# Designing a minibinder for the protease Prp

The target is the ribosomal processing cysteine protease Prp from Clostridia.

Target sequence: MTRITLFRSRSHAIGFEAEGHTGYAEEGSDIVCAAISALTQGAVIGLKEVIGLEIALDISDGYMYCMLPKKISAAQQHDAELILNTMAASIASLAETNGDYIKLTDREV

Starting binder sequence: SSSLFDEVARRLYETFGDEDAPAIDAAFRFQIDALARVPGEPVAARYIARVEELRRELRRRFPEGFRGDDQ

The predicted pose of the binder on its target:
């Protein structure tokens, strides 16, 4: 199972953490794991390259951590929330048909 | 700074192969479709354009995963 936690501050999405492997299939042929990796990496690219934020990012085998910088403009925060909430909605949709392999939760921090 | 292609391609190459590439592309498409439902957000259009570049690179790097799609 892969566990994705969406971090919130005063209901605003501010980052996420993904940990564990889906266990759907062997590595190199795990399409559920591949889809989660695409959604999470896509969001990081949106934050880092499209908005241009200096995100806190930690990536290792079976783990990804992403957090917005503390000092961003209101416009940057709006755009970042759009990307993070879209990622979360996409993961939630994937989890509807793969719930044994994916768990998405929100956490107020 | 590294390009969009370098960061994503390196991670995809290290973990996934031709068999996974269609699922990666479908996830990107799902994200594009979700963004397209949010009108009046300039960042959505810019992000969609970047994700479309990822999809083109994915097809270039894993051609055997998309062999039937070039019709």

Every structure and binding verdict here comes from prediction, not measurement.

## Binder helices 2 and 3

Would Q31E + Y47S impair predicted recognition of the target? Yes, it would. In the starting design, our first template, binder Q31 in helix 2 rests against target L39. Binder Y47 in helix 3 covers target G42, G46, V50 and I83 and hydrogen bonds to the target backbone. The variant has no reliable modelled position. A charge beside a leucine and the loss of a large ring could both hurt, but this step cannot separate them.

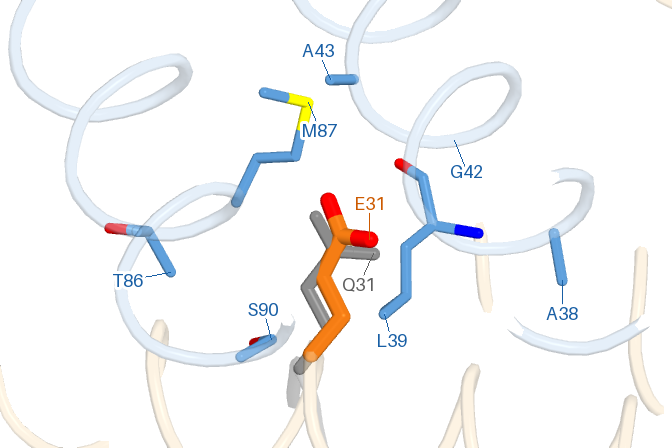
Q31E near target L39, G42 and T86, with the old side chain gray, the new one orange and target residues blue. Dashes in these pictures mark polar contacts in a single prediction; some don't hold up in repeat predictions, and the text doesn't count them.

How would A27Y + Y47E alter predicted engagement? It weakens it greatly, and the binder's placement becomes uncertain. Binder A27 in helix 2 sits against target A35 and L39, where a tyrosine may not fit. The glutamate at binder position 47 would also bring a charge to a largely nonpolar patch.

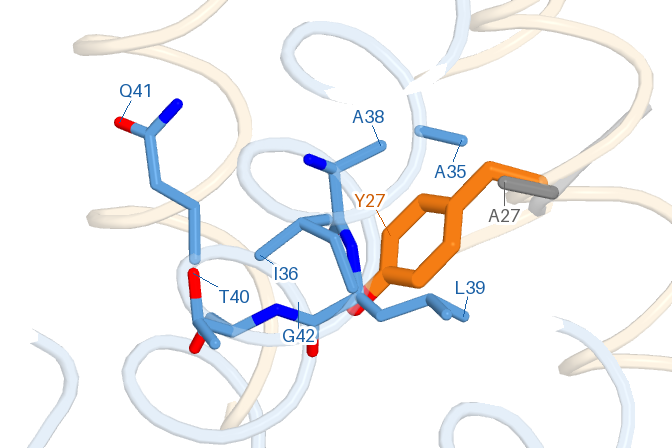
A27Y, overlaid on the template's pose, near target A35, A38 and L39.

Are the E7D + V43R variant and the template expected to bind about equally? No, the variant does far worse and finds no dependable pose. Binder E7 in helix 1 has no steady partner, while V43 in helix 3 touches target D79. Arginine might seem a natural match for that aspartate, but it may be too bulky here.

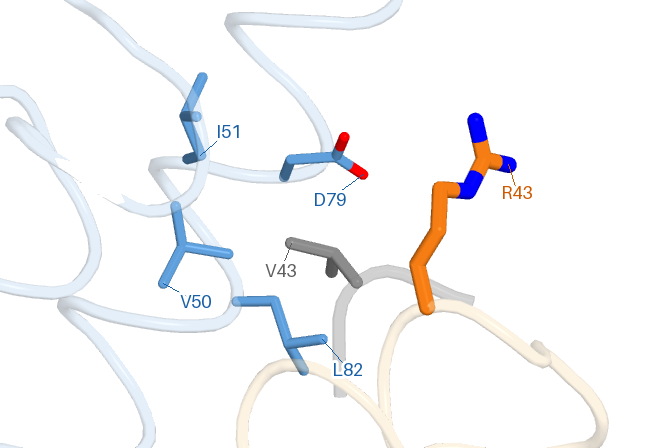
V43R, overlaid on the template's pose, near target V50, I51, D79 and L82.

Would V43A alone harm modelled recognition? Yes, recognition suffers. Alanine lacks two of valine's methyl groups, so it probably leaves a gap beside target D79, although the variant is placed too uncertainly to confirm this.

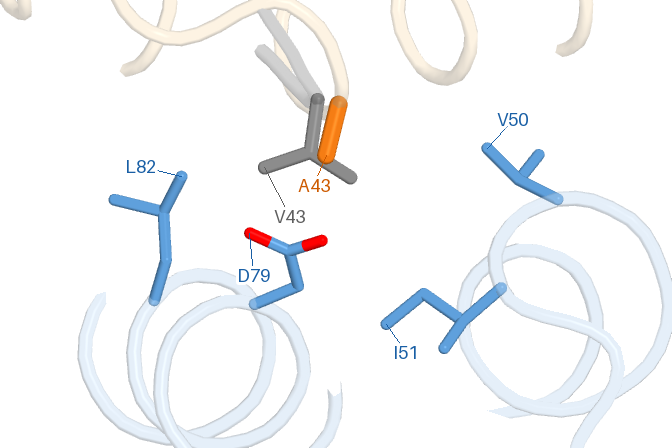
V43A near target V50, I51, D79 and L82.

## The binder's loops and their neighbors

What does E7K + E41M do to predicted engagement? It weakens it sharply, leaving no trustworthy pose. Binder E41, in the loop before helix 3, hydrogen bonds to target H78 and leans on target L82, though it lies near the like charge of target D79. Methionine removes that repulsion but also the polar tip, which may matter more. The charge reversal at binder position 7 could contribute too.

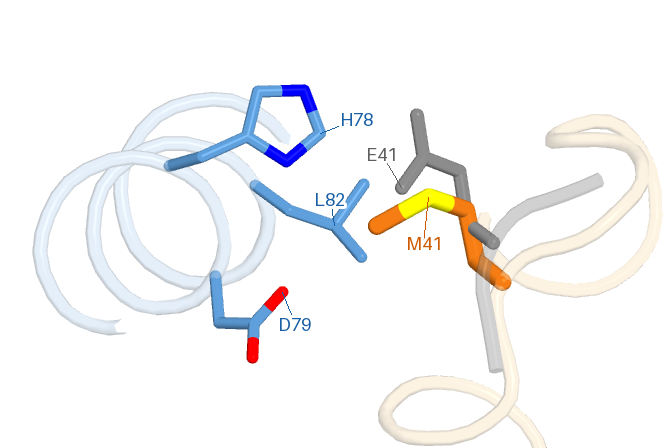
E41M near target H78, D79 and L82.

Does V8A + R46W match the template in predicted binding? No, it falls far short, and its placement is unreliable. Binder V8 in helix 1 touches target I45, and binder R46 in helix 3 lies against target V50 and hydrogen bonds to its backbone. Alanine may not reach the isoleucine, and a rigid tryptophan is probably a poor substitute for a flexible arginine.

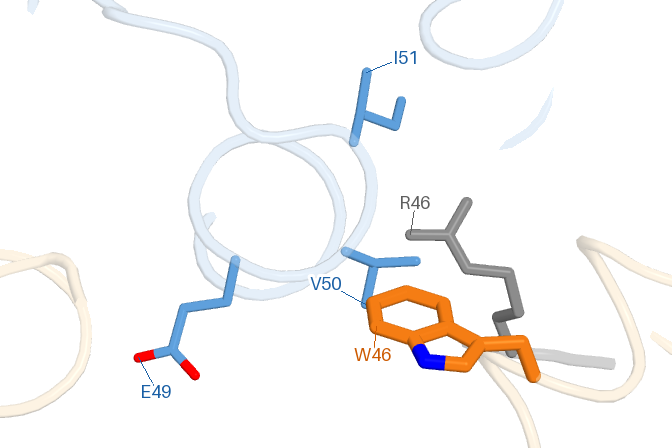
R46W, overlaid on the template's pose, near target E49, V50 and I51.

Would F16Y impair predicted recognition? No, recognition improves greatly. Binder F16, in the loop after helix 1, lies against target C33, A34 and S37. Tyrosine keeps those contacts and adds hydrogen bonds to target S37 and the backbone of target C33. Its hydroxyl seems to satisfy nearby polar groups without disturbing the ring's fit. F16Y joins the template.

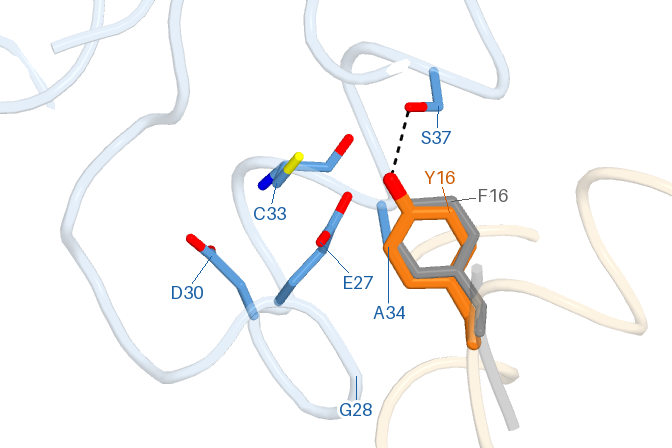
F16Y near target C33, A34 and S37.

How does L12V + E41G affect modelled engagement? It weakens it severely, with no convincing pose. Binder L12 in helix 1 touches target S37, which the shorter valine may miss. Glycine removes the side chain that meets target H78 and L82, and may also loosen the binder's loop.

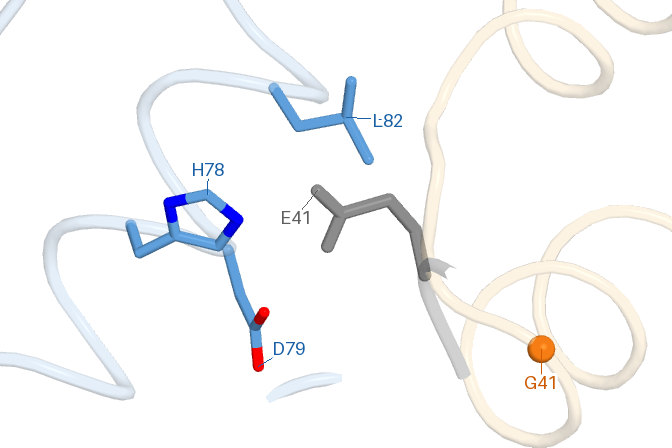
E41G, overlaid on the template's pose, near target H78, D79 and L82.

Is F30L + E41R predicted to bind about as well as the template? No, it binds better. Binder R41 keeps the contacts with target H78 and L82, adds a hydrogen bond to the H78 backbone, and forms a salt bridge with target D79. In helix 2, binder L30 still touches target S90 but gives up target S93. Turning repulsion into attraction is a plausible explanation, though neither change is tested alone. Both enter the template.

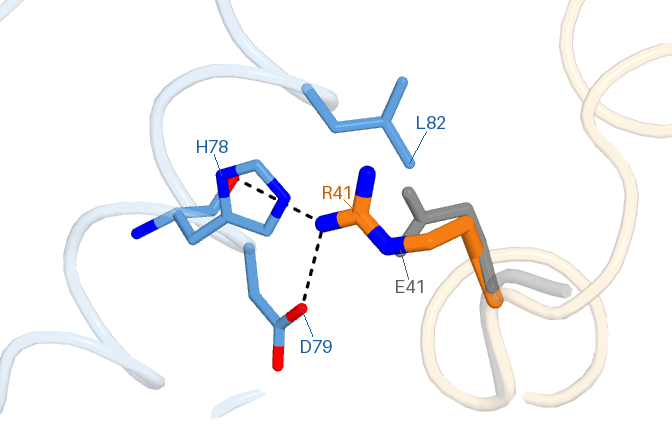
E41R near target H78, D79 and L82.

## The target surface from S29 to V50

Would A23G + F28L damage predicted recognition? Yes, badly. Both sit in binder helix 2. A23 rests on target I31, which glycine only grazes, while L28 still reaches target A38 as the phenylalanine does. Binder L30 also loses its packing against target S90. Thinner packing and glycine's tendency to destabilize helices could each contribute.

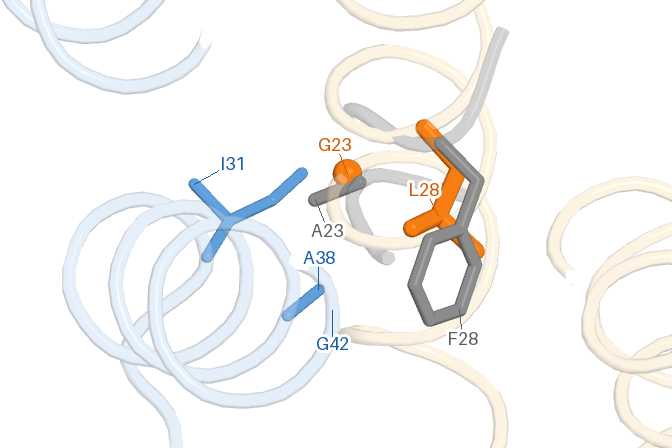
A23G + F28L near target I31, A38 and G42.

How would L4A + Y47L change computed engagement? It strengthens it. In helix 1, binder A4 gives up leucine's packing against target V44, I45 and E49, but still touches target K48 and makes a backbone hydrogen bond to E49. Binder L47 loses the tyrosine's hydrogen bond to target G42 and lies against target I45, G46, V50 and I83.

Meanwhile, binder Q31 gains contact with target G42 and a hydrogen bond to the backbone of target L39, and binder V43 reaches target I83, though some contacts elsewhere lapse. Leucine may suit this nonpolar patch better than serine or glutamate, but each comes paired with another change. The template takes on both changes.

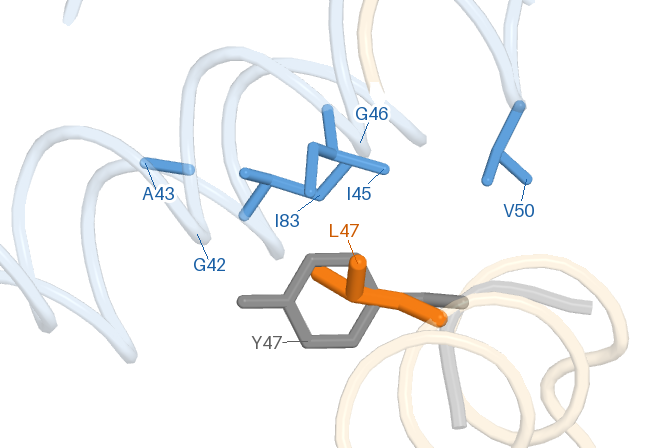
Y47L near target G42, I45, G46, V50 and I83.

Do D20E + A34L and the template bind about equally in the prediction? Yes, so the template stays. Both original residues, in binder helix 2, only brush the target. Binder E20 now reaches target S29, I31 and A34, and binder L34 meets target A89 and S90. These gains may be offset as binder L30 leaves target L94 and binder Q31 leaves target G42.

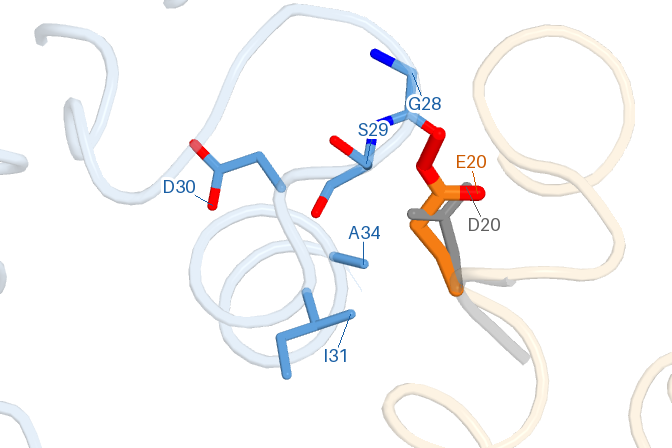
D20E near target S29, D30, I31 and A34.

Would E7Q + R11F, both in helix 1, impair modelled recognition? No, it holds steady, and neither change is kept. Binder Q7 gains a hydrogen bond to target K48. Binder R11 hydrogen bonds to target Q41 and touches target I59, whereas phenylalanine simply rests on that glutamine. The bond from binder A4 to target E49 also disappears, so gains and losses plausibly cancel.

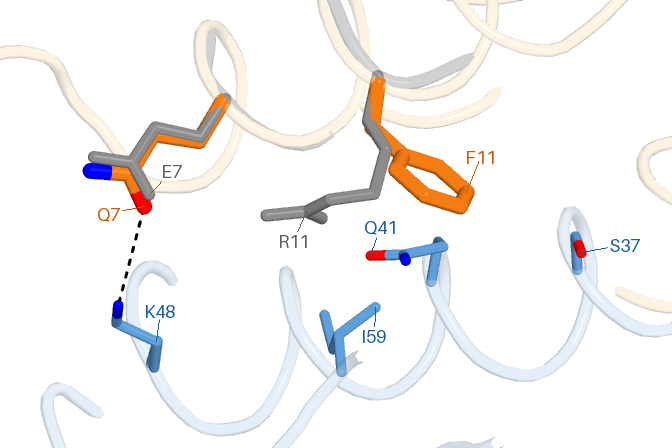
E7Q + R11F near target Q41, K48 and I59.

What does E19A + D20E do to predicted engagement? It leaves it essentially unchanged, and the template stands. Early in helix 2, binder position 19 skims target I31 with either side chain. Binder E20 touches target A34 but approaches the negative charge of target D30, which may cancel any benefit.

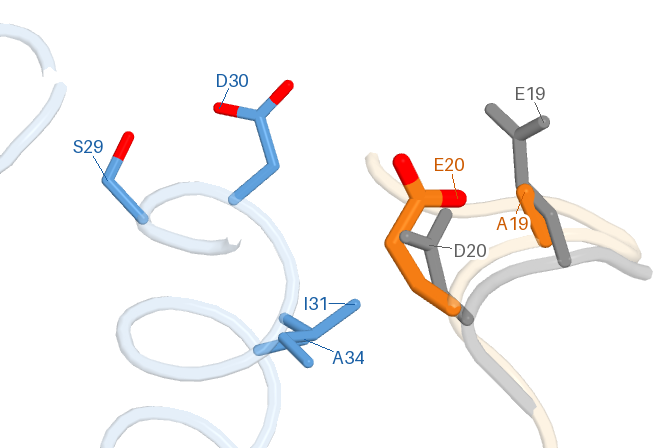
E19A + D20E near target D30, I31 and A34.

Is V8Y + Y16I expected to bind on a par with the template? No, it does far worse and cannot be placed reliably. Binder V8 fits against target Q41 and I45, where tyrosine may be crowded. At binder position 16, isoleucine removes both the ring that meets target A34 and S37 and the hydroxyl favored earlier.

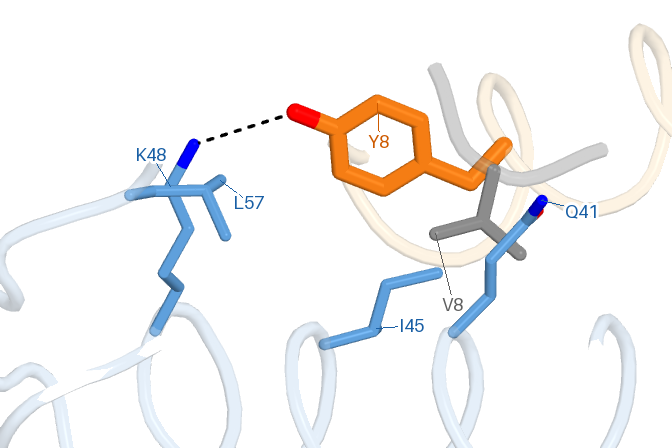
V8Y near target Q41, I45, K48 and L57.

## The target helix from H78 to L94, and the interface edges

Would A34L alone hurt predicted recognition? No, recognition stays level, and the change is not adopted. The binder's leucine again reaches target A89 and S90, while binder L30 trades target L94 for S90. Added contact at this position brings no clear benefit.

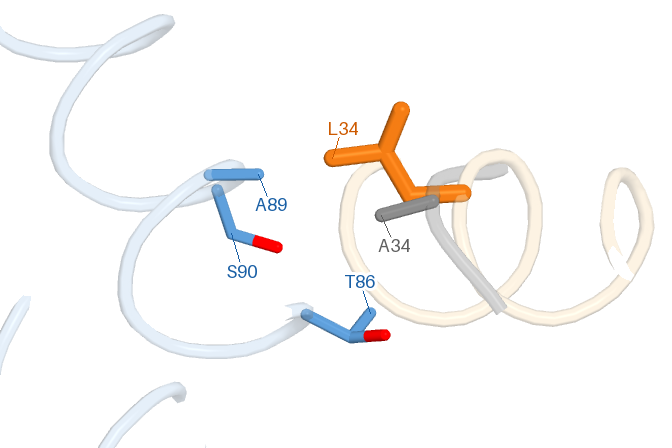
A34L near target T86, A89 and S90.

How would R41K alter modelled engagement? It weakens it greatly. The binder's lysine still hydrogen bonds to target H78 and touches target L82, but loses the salt bridge to target D79, the packing against H78 and the bond to its backbone. Positive charge alone is apparently insufficient in this loop. Arginine's broad, flat tip can serve several partners at once, which lysine's single amino group does less readily.

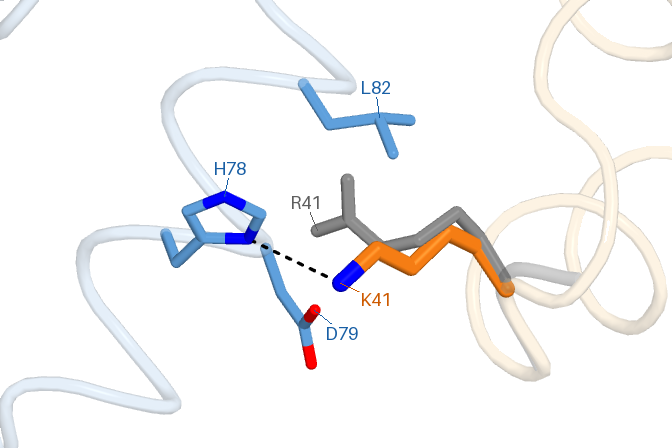
R41K near target H78, D79 and L82.

Are E7Q + V51L and the template about equal in predicted binding? Yes, and the template is retained. Binder Q7 only grazes target K48, as the glutamate does. Binder V51 in helix 3 has no steady contact, and leucine scarcely reaches target G42. Both changes seem too peripheral to matter much.

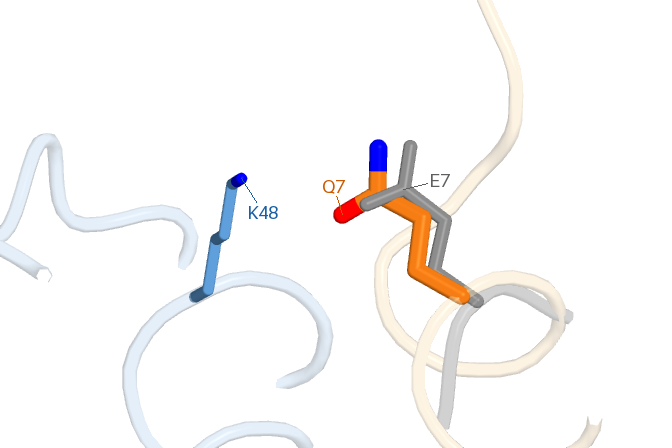
E7Q near target K48.

## The whole interface

The best design carries L4A + F16Y + F30L + E41R + Y47L. It is predicted to bind far better than the start, with a confidently modelled interface.

Its sequence: SSSAFDEVARRLYETYGDEDAPAIDAAFRLQIDALARVPGRPVAARLIARVEELRRELRRRFPEGFRGDDQ

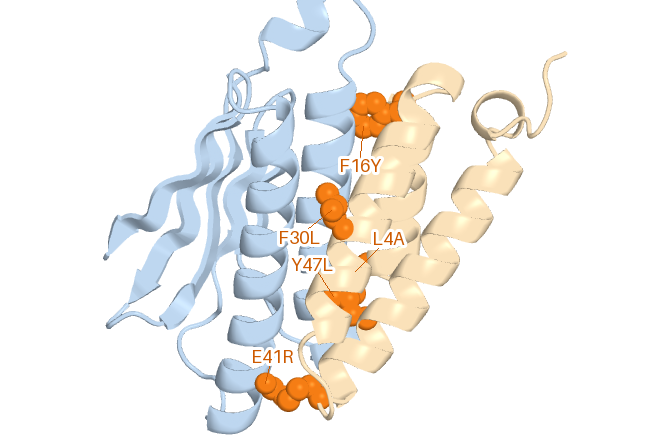
The final complex, with the target pale blue, the binder pale orange and side chains that differ from the start as orange spheres.

So what does Prp want from a binder? The predictions most clearly favor two loop residues, each supported by a single change: tyrosine at binder position 16, beside target A34 and S37, and arginine at position 41, joining target H78 and D79. The tyrosine's hydrogen bonds do not show in the final model, so the reason for its advantage remains tentative.

Between those loops, the predictions favor modest nonpolar side chains. Binder V43 does better than alanine, and L47, adopted together with A4, covers target I45, G46, V50 and I83. Binder V8, L12, A23, A27, F28, Q31 and R46 also line the interface and look worth keeping, though that evidence comes from paired changes.

The predictions disfavor lysine at binder position 41, along with combinations that put bulk at positions 8, 27, 43 or 46, negative charge at 31 or 47, or glycine at 23 or 41. Extra contacts at edge positions such as 20 and 34 bring no clear computed gain.